Biochemist: The binder covers a surface of the ferredoxin-type protein NapF, from Gammaproteobacteria, where acidic side chains lie beside cysteine-containing loops and a hydrophobic patch.

The target sequence is: MFDRSRRNLLSRRRTPALPRMPWVVDEDTFVDSCTRCNKCVNACETQIIVKGDGGFPIIDFNRGECTFCTRCAEACPESLFRPTTEQPWGLKAQITPSCFAHNKIECRSCGDMCEVQAIRFKLQAGGVALPELDTDACNGCGACLSVCPASAISMTTKN

The starting binder, 72 residues long, is: DQKRIKYKFKRIIRKTKKKIKVLIKLIAILIKQLKRNKSKAKLIIIAIFAIIIKIKEIRKKLKKIKKKALKQ

This is the structural model for those sequences.
Amino acid sequence: MFDRSRRNLLSRRRTPALPRMPWVVDEDTFVDSCTRCNKCVNACETQIIVKGDGGFPIIDFNRGECTFCTRCAEACPESLFRPTTEQPWGLKAQITPSCFAHNKIECRSCGDMCEVQAIRFKLQAGGVALPELDTDACNGCGACLSVCPASAISMTTKN
Amino acid sequence: DQKRIKYKFKRIIRKTKKKIKVLIKLIAILIKQLKRNKSKAKLIIIAIFAIIIKIKEIRKKLKKIKKKALKQ
């Protein structure tokens, strides 16, 4: 007896944009073949890979950023990672209206932590400078999220 | 290999310290803004408090990282 209607709605069909590790294959293949051995969790140099729903690993950017070190891919004994010469993922930062700068409170923290310089601040007369994200330049590392004091940044696969 | 392990923790520690430095610098900036913008004072004070909480969280992470590095 399959309990697919509710569990598929909660676990598969409504899978939130909870990121898997960089270079991970498609979601269905990953869930079908991941043994939940935790080797990728232990290998992550910034310790941002944690157990998610069903024991499957996810990225928690509140713990830090991805450095694209490839250690999670190297540690996996299954064929669940694309070649690390390819783009790691489609994740991009998204700055929400909760941002201090959008609320007239000076802040440049996300730009100060963005190593690929995808976040620029546009100075405005009479106001605080506002962040602008260059999505093409953003690699999805999450450094801006973990430093943001307003919790105004999310990581998404949407353009 | 002790050299590779030390490099891994050194990089993580440096990045974590940078986040703290960025946030401490932000507090100084907001204190200056508070003196110049009386109409936003309540919001700026709330923001400073949120930054202090964030710094405390990151300092806890830094302590854990340093403790793990010493156990190598």

Structural biologist: The binder lays two lysine-rich helices across that surface. Every structure and binding effect here, however believable, is computed rather than measured.

Biochemist: What do K15R and I51T together do to binding?

Structural biologist: They strengthen predicted binding, so this design becomes the incumbent, the best so far and the base for further substitutions. In helix 1, Arg15 keeps lysine's salt bridges to target Glu65 and Glu115 and adds a hydrogen bond to the target's Met113 backbone. In helix 2, Thr51 only grazes target Phe100 and Pro149, where isoleucine rests firmly. Arginine's extra hydrogen-bond donors may explain the gain, but neither substitution is tested alone.

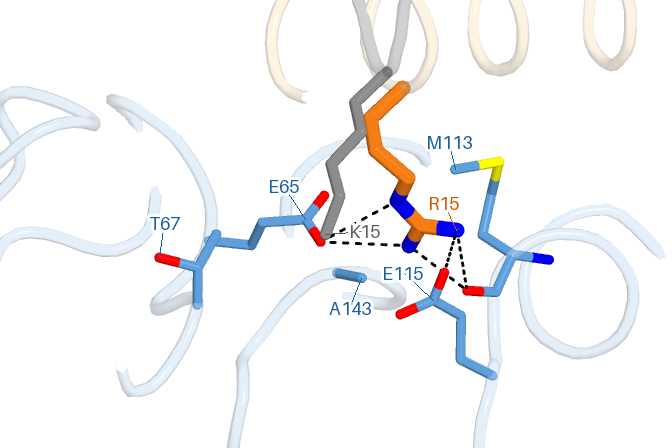
K15R is shown with target Glu65, Met113 and Glu115, with the old side chain gray, the new one orange and target residues blue. Dashes in these pictures mark polar contacts in a single prediction; only those that persist from model to model count as bonds in the text.

Biochemist: Compared with the incumbent, does R11P improve binding?

Structural biologist: No, predicted binding is on a par, and the incumbent stays. Proline gives up this helix 1 arginine's contact with target Thr67 and its salt bridge to Glu115, so those interactions seem dispensable.

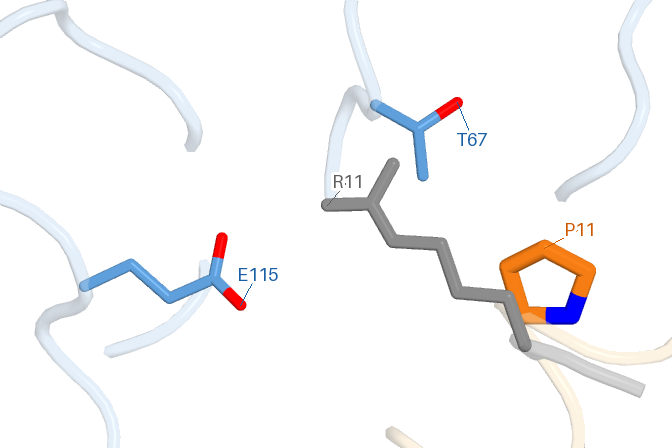
R11P is shown with target Thr67 and Glu115.

Biochemist: Tell me plainly whether K8R helps or harms.

Structural biologist: It helps in the prediction and joins the incumbent. Lys8, in helix 1, merely leans against target Glu45, whereas arginine also forms a salt bridge with it, despite the target's positive Arg71 nearby. Binder Phe9 now meets Glu45 too, and binder Lys61 trades a backbone hydrogen bond at target Asn42's neighbouring region for bonds to the Thr46 and Gln47 backbone.

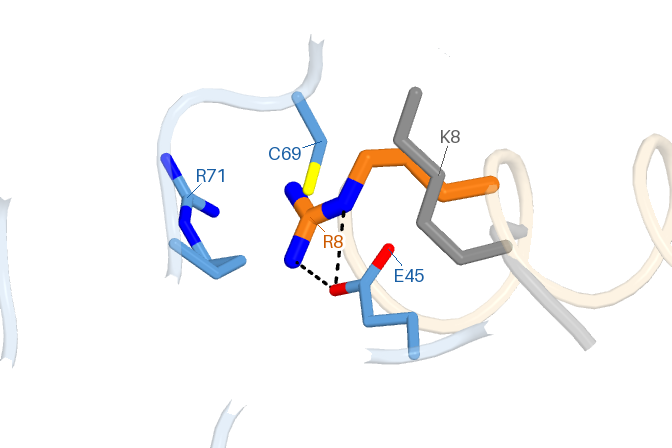
K8R is shown with target Glu45, Cys69 and Arg71.

Biochemist: Give me a call on I58M: keep, cut, or indifferent?

Structural biologist: Cut; modelled binding worsens. Either side chain at this helix 2 position only brushes target Ser146, so local contacts explain little. Binder Lys61 does lose its hydrogen bond to the target's Gln47 backbone.

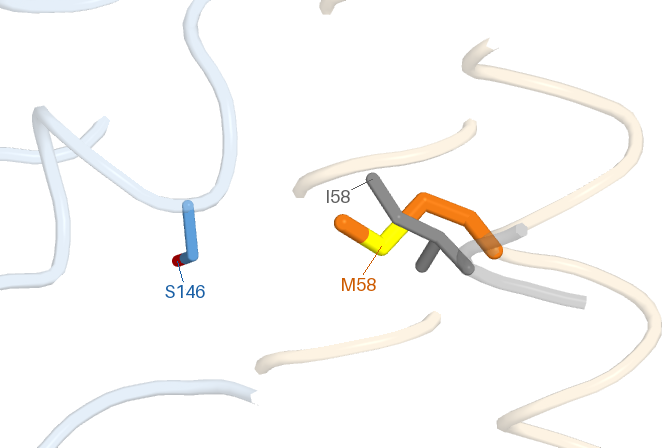
I58M is shown with target Ser146.

Biochemist: For L30T with K68M, which way does binding move?

Structural biologist: Downward, by prediction. Thr30 in helix 1 loses leucine's faint contact with target Ile105 and Glu106. Met68 in helix 2 still lies against target Glu45 and Gln47, but lacks the amino group that bonds to the Asn42 backbone. Either loss could matter.

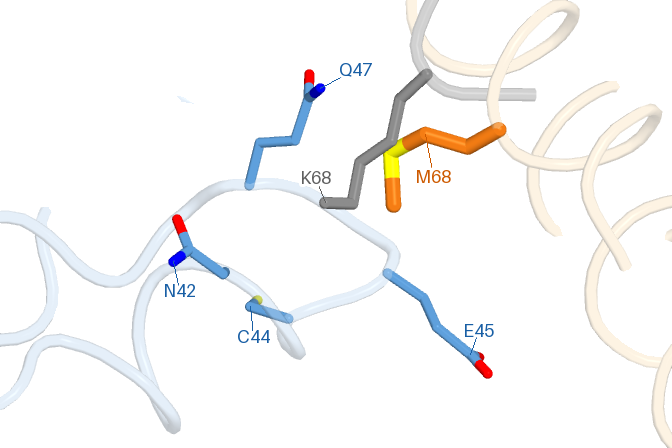
K68M is shown with target Asn42, Glu45 and Gln47.

Biochemist: What happens to binding with L23M and A50V?

Structural biologist: It is predicted to weaken. Leu23 in helix 1 nestles against target Val147 and Pro149, while methionine keeps only Val147. Val50 in helix 2 loses alanine's marginal contact with target Phe100 and Pro149. Leucine's branched shape may fit this patch better, though the pairing leaves that uncertain.

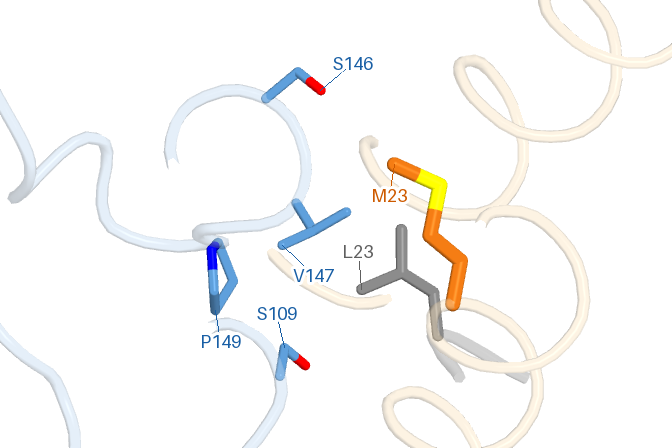
L23M is shown with target Val147 and Pro149.

Biochemist: Does the design with L23I and I58L bind better than the incumbent?

Structural biologist: No, computed binding declines. Ile23 still meets target Val147 and Pro149, and Leu58 still skims Ser146, so the direct contacts offer no explanation. The cost may be indirect, since binder Lys61 loses its hydrogen bonds to the target's Thr46 and Gln47 backbone.

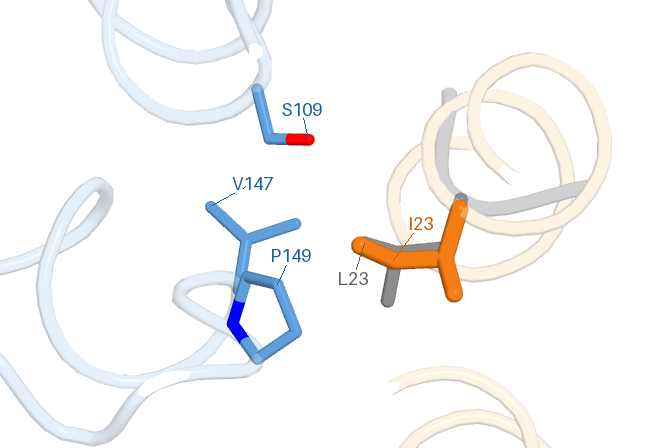
L23I is shown with target Ser109, Val147 and Pro149.

Biochemist: Do K54V and I58S help or harm?

Structural biologist: They harm predicted binding. Val54 in helix 2 touches target Pro149 as lysine does, while Ser58 loses the light contact with Ser146. The salt bridges from binder Arg8 to target Glu45 and from binder Lys19 to target Glu65 also disappear, which suggests a shift across the interface.

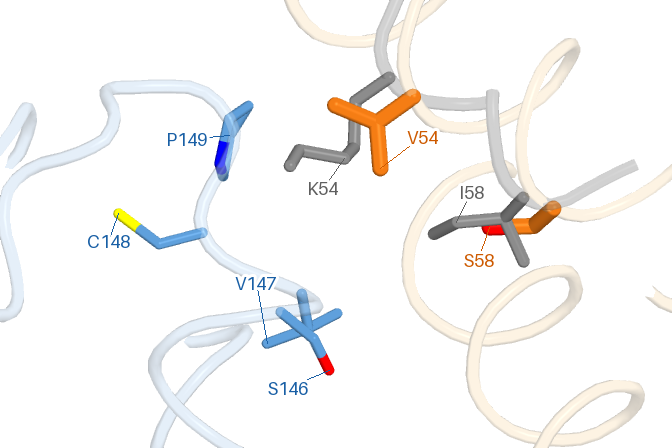
K54V and I58S are shown with target Ser146 and Pro149.

Biochemist: Keep, cut, or indifferent on L43Y with A47D?

Structural biologist: Cut; predicted binding is far worse. Both sit in helix 2. Tyr43 loses leucine's slight contact with target Ile105, and Asp47 takes alanine's place against target Phe100. Pressing a carboxylate onto a hydrophobic ring is probably costly, although the tyrosine may share the blame.

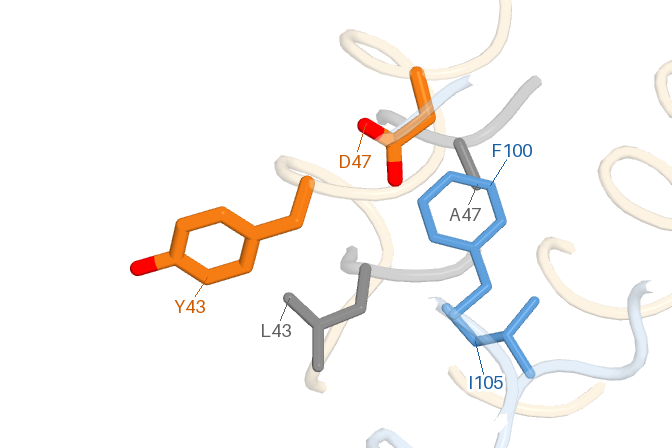
A47D and L43Y are shown with target Phe100 and Ile105.

Biochemist: In which direction do K19Y and K61Y take binding?

Structural biologist: Downward, as modelled. Tyr19 in helix 1 stays against target Met113 and Val147, but swaps the Glu65 salt bridge for a hydrogen bond and loses the bond to Ser146. Tyr61 in helix 2 bonds to the target backbone at Glu45 instead of Thr46, Gln47 and Arg63. Flexible, charged lysines plausibly suit these oxygen-rich sites better.

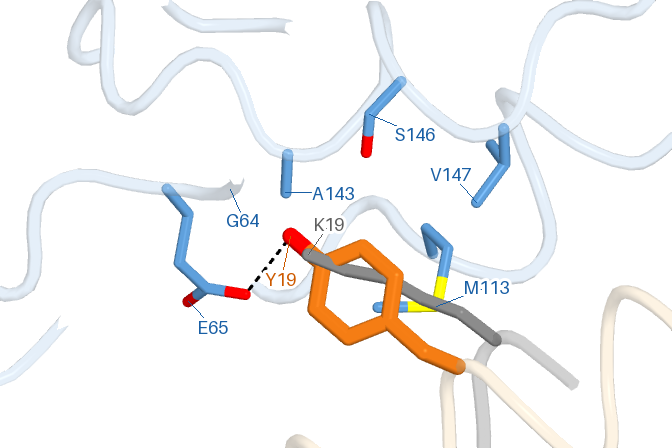
K19Y is shown with target Glu65, Met113, Ser146 and Val147.

Biochemist: What do R8A and L30D do to binding?

Structural biologist: They are expected to weaken it. Ala8 still touches target Glu45 but cannot form the salt bridge. Asp30, like leucine, hardly reaches target Ile105 and Glu106, yet brings negative charge near that glutamate. The lost bridge is a likely cause, given K8R, but it is not isolated here.

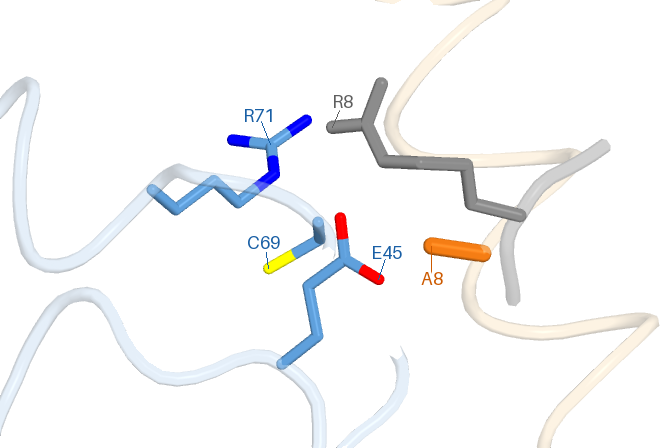
R8A is shown with target Glu45, Cys69 and Arg71.

Biochemist: Against the incumbent, is binding improved by K54I?

Structural biologist: No, predicted binding falls sharply. Isoleucine keeps lysine's contact with target Pro149, but binder Leu23 loses its own, and binder Phe9 and Lys61 let go of target Glu45 and Thr46, respectively. The helices may settle differently, though the local contacts don't explain so large a drop.

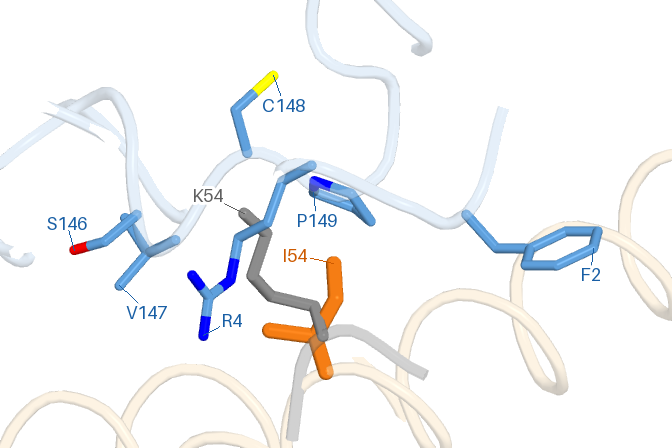
K54I is shown with target Ser146, Val147, Cys148 and Pro149.

Biochemist: Plainly, do L43M and A50M help or harm?

Structural biologist: Neither, really, in the prediction, so the incumbent stands. Met43 grazes target Ile105 just as leucine does. Met50 reaches farther than alanine and settles against target Phe100 and Ala150, without evident benefit.

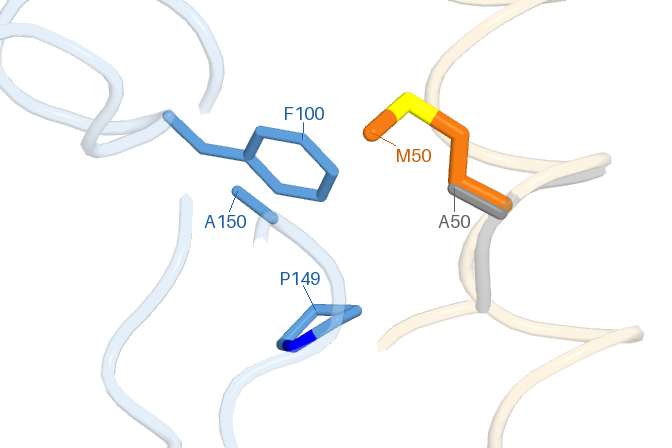
A50M is shown with target Phe100, Pro149 and Ala150.

Biochemist: What is your call on K54F?

Structural biologist: Cut; computed binding worsens. The ring adds target Val147 and Cys148 to the Pro149 contact, but binder Arg8 loses its salt bridge to target Glu45. Designs with valine, isoleucine or phenylalanine here all fall behind, suggesting that lysine's charge or flexibility matters more than added hydrophobic contact.

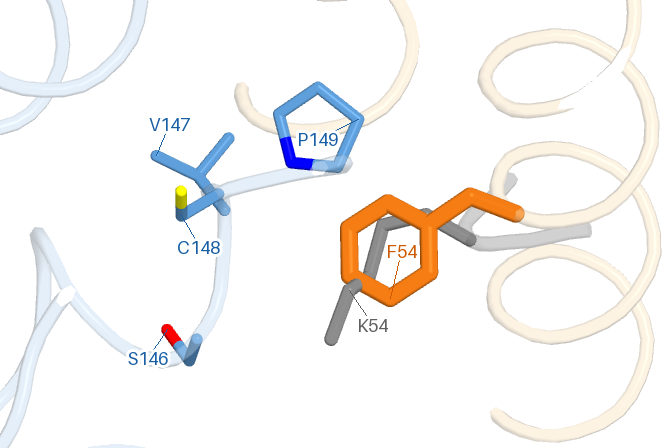
K54F is shown with target Val147, Cys148 and Pro149.

Biochemist: Which way does binding go with L26Q and A50L?

Structural biologist: Downward, according to the prediction. Gln26 in helix 1 keeps leucine's contact with target Cys107 and adds a hydrogen bond to the Glu106 backbone, while Leu50 meets target Phe100 more fully than alanine. Losses elsewhere may outweigh this: binder Arg8 no longer bridges to target Glu45, and binder Lys61 releases target Thr46.

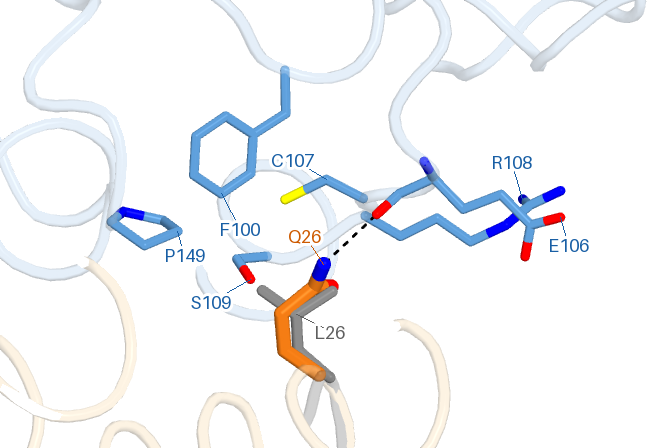
L26Q is shown with target Glu106 and Cys107.

Biochemist: What does K40E do to binding?

Structural biologist: Nothing notable; predicted binding holds steady, and the substitution is not adopted. Lys40, in the loop between the helices, rests against target Lys104, whereas glutamate only skirts Asn103, Lys104 and Ile105. The reversed charge yields no salt bridge, though binder Leu43 and Ile44 gain contact with target Ile105.

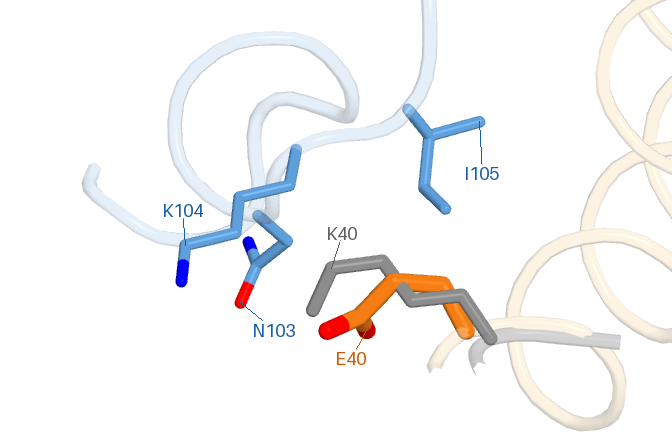
K40E is shown with target Asn103, Lys104 and Ile105.

Biochemist: Which design is best overall?

Structural biologist: The one carrying K8R, K15R and I51T. Its predicted binding is far better than the starting binder's, and its interface is modelled with confidence.

Its sequence is: DQKRIKYRFKRIIRRTKKKIKVLIKLIAILIKQLKRNKSKAKLIIIAIFATIIKIKEIRKKLKKIKKKALKQ

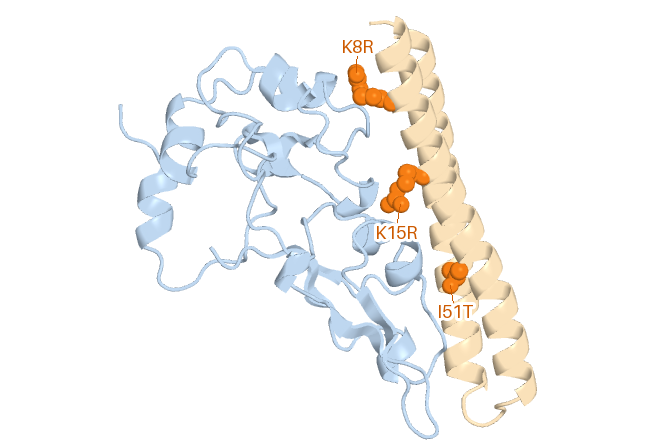
The whole final complex is shown with the target pale blue, the binder pale orange and the side chains changed by K8R, K15R and I51T as orange spheres.

Biochemist: So what does this target want from a binder?

Structural biologist: The predictions favor long, positive side chains along helix 1: Arg8 facing target Glu45, Arg15 facing target Glu65 and Glu115, and Lys19 facing target Glu65 and Ser146. Of these, only Arg8 has its benefit isolated. They also favor keeping the binder's nonpolar contacts, with Leu23 against target Val147 and Pro149, Leu26 against target Cys107, and small Ala47 against target Phe100. In helix 2 they favor Lys54 beside target Pro149, and binder Lys61 and Lys68 donating hydrogen bonds to the target's backbone.

They disfavor hydrophobic replacements for binder Lys54, methionine at 58 and probably an acid at 47, while binder positions 11 and 40 tolerate the substitutions tried. A new local contact tends not to pay when the interactions around target Glu45 and Thr46 are lost with it.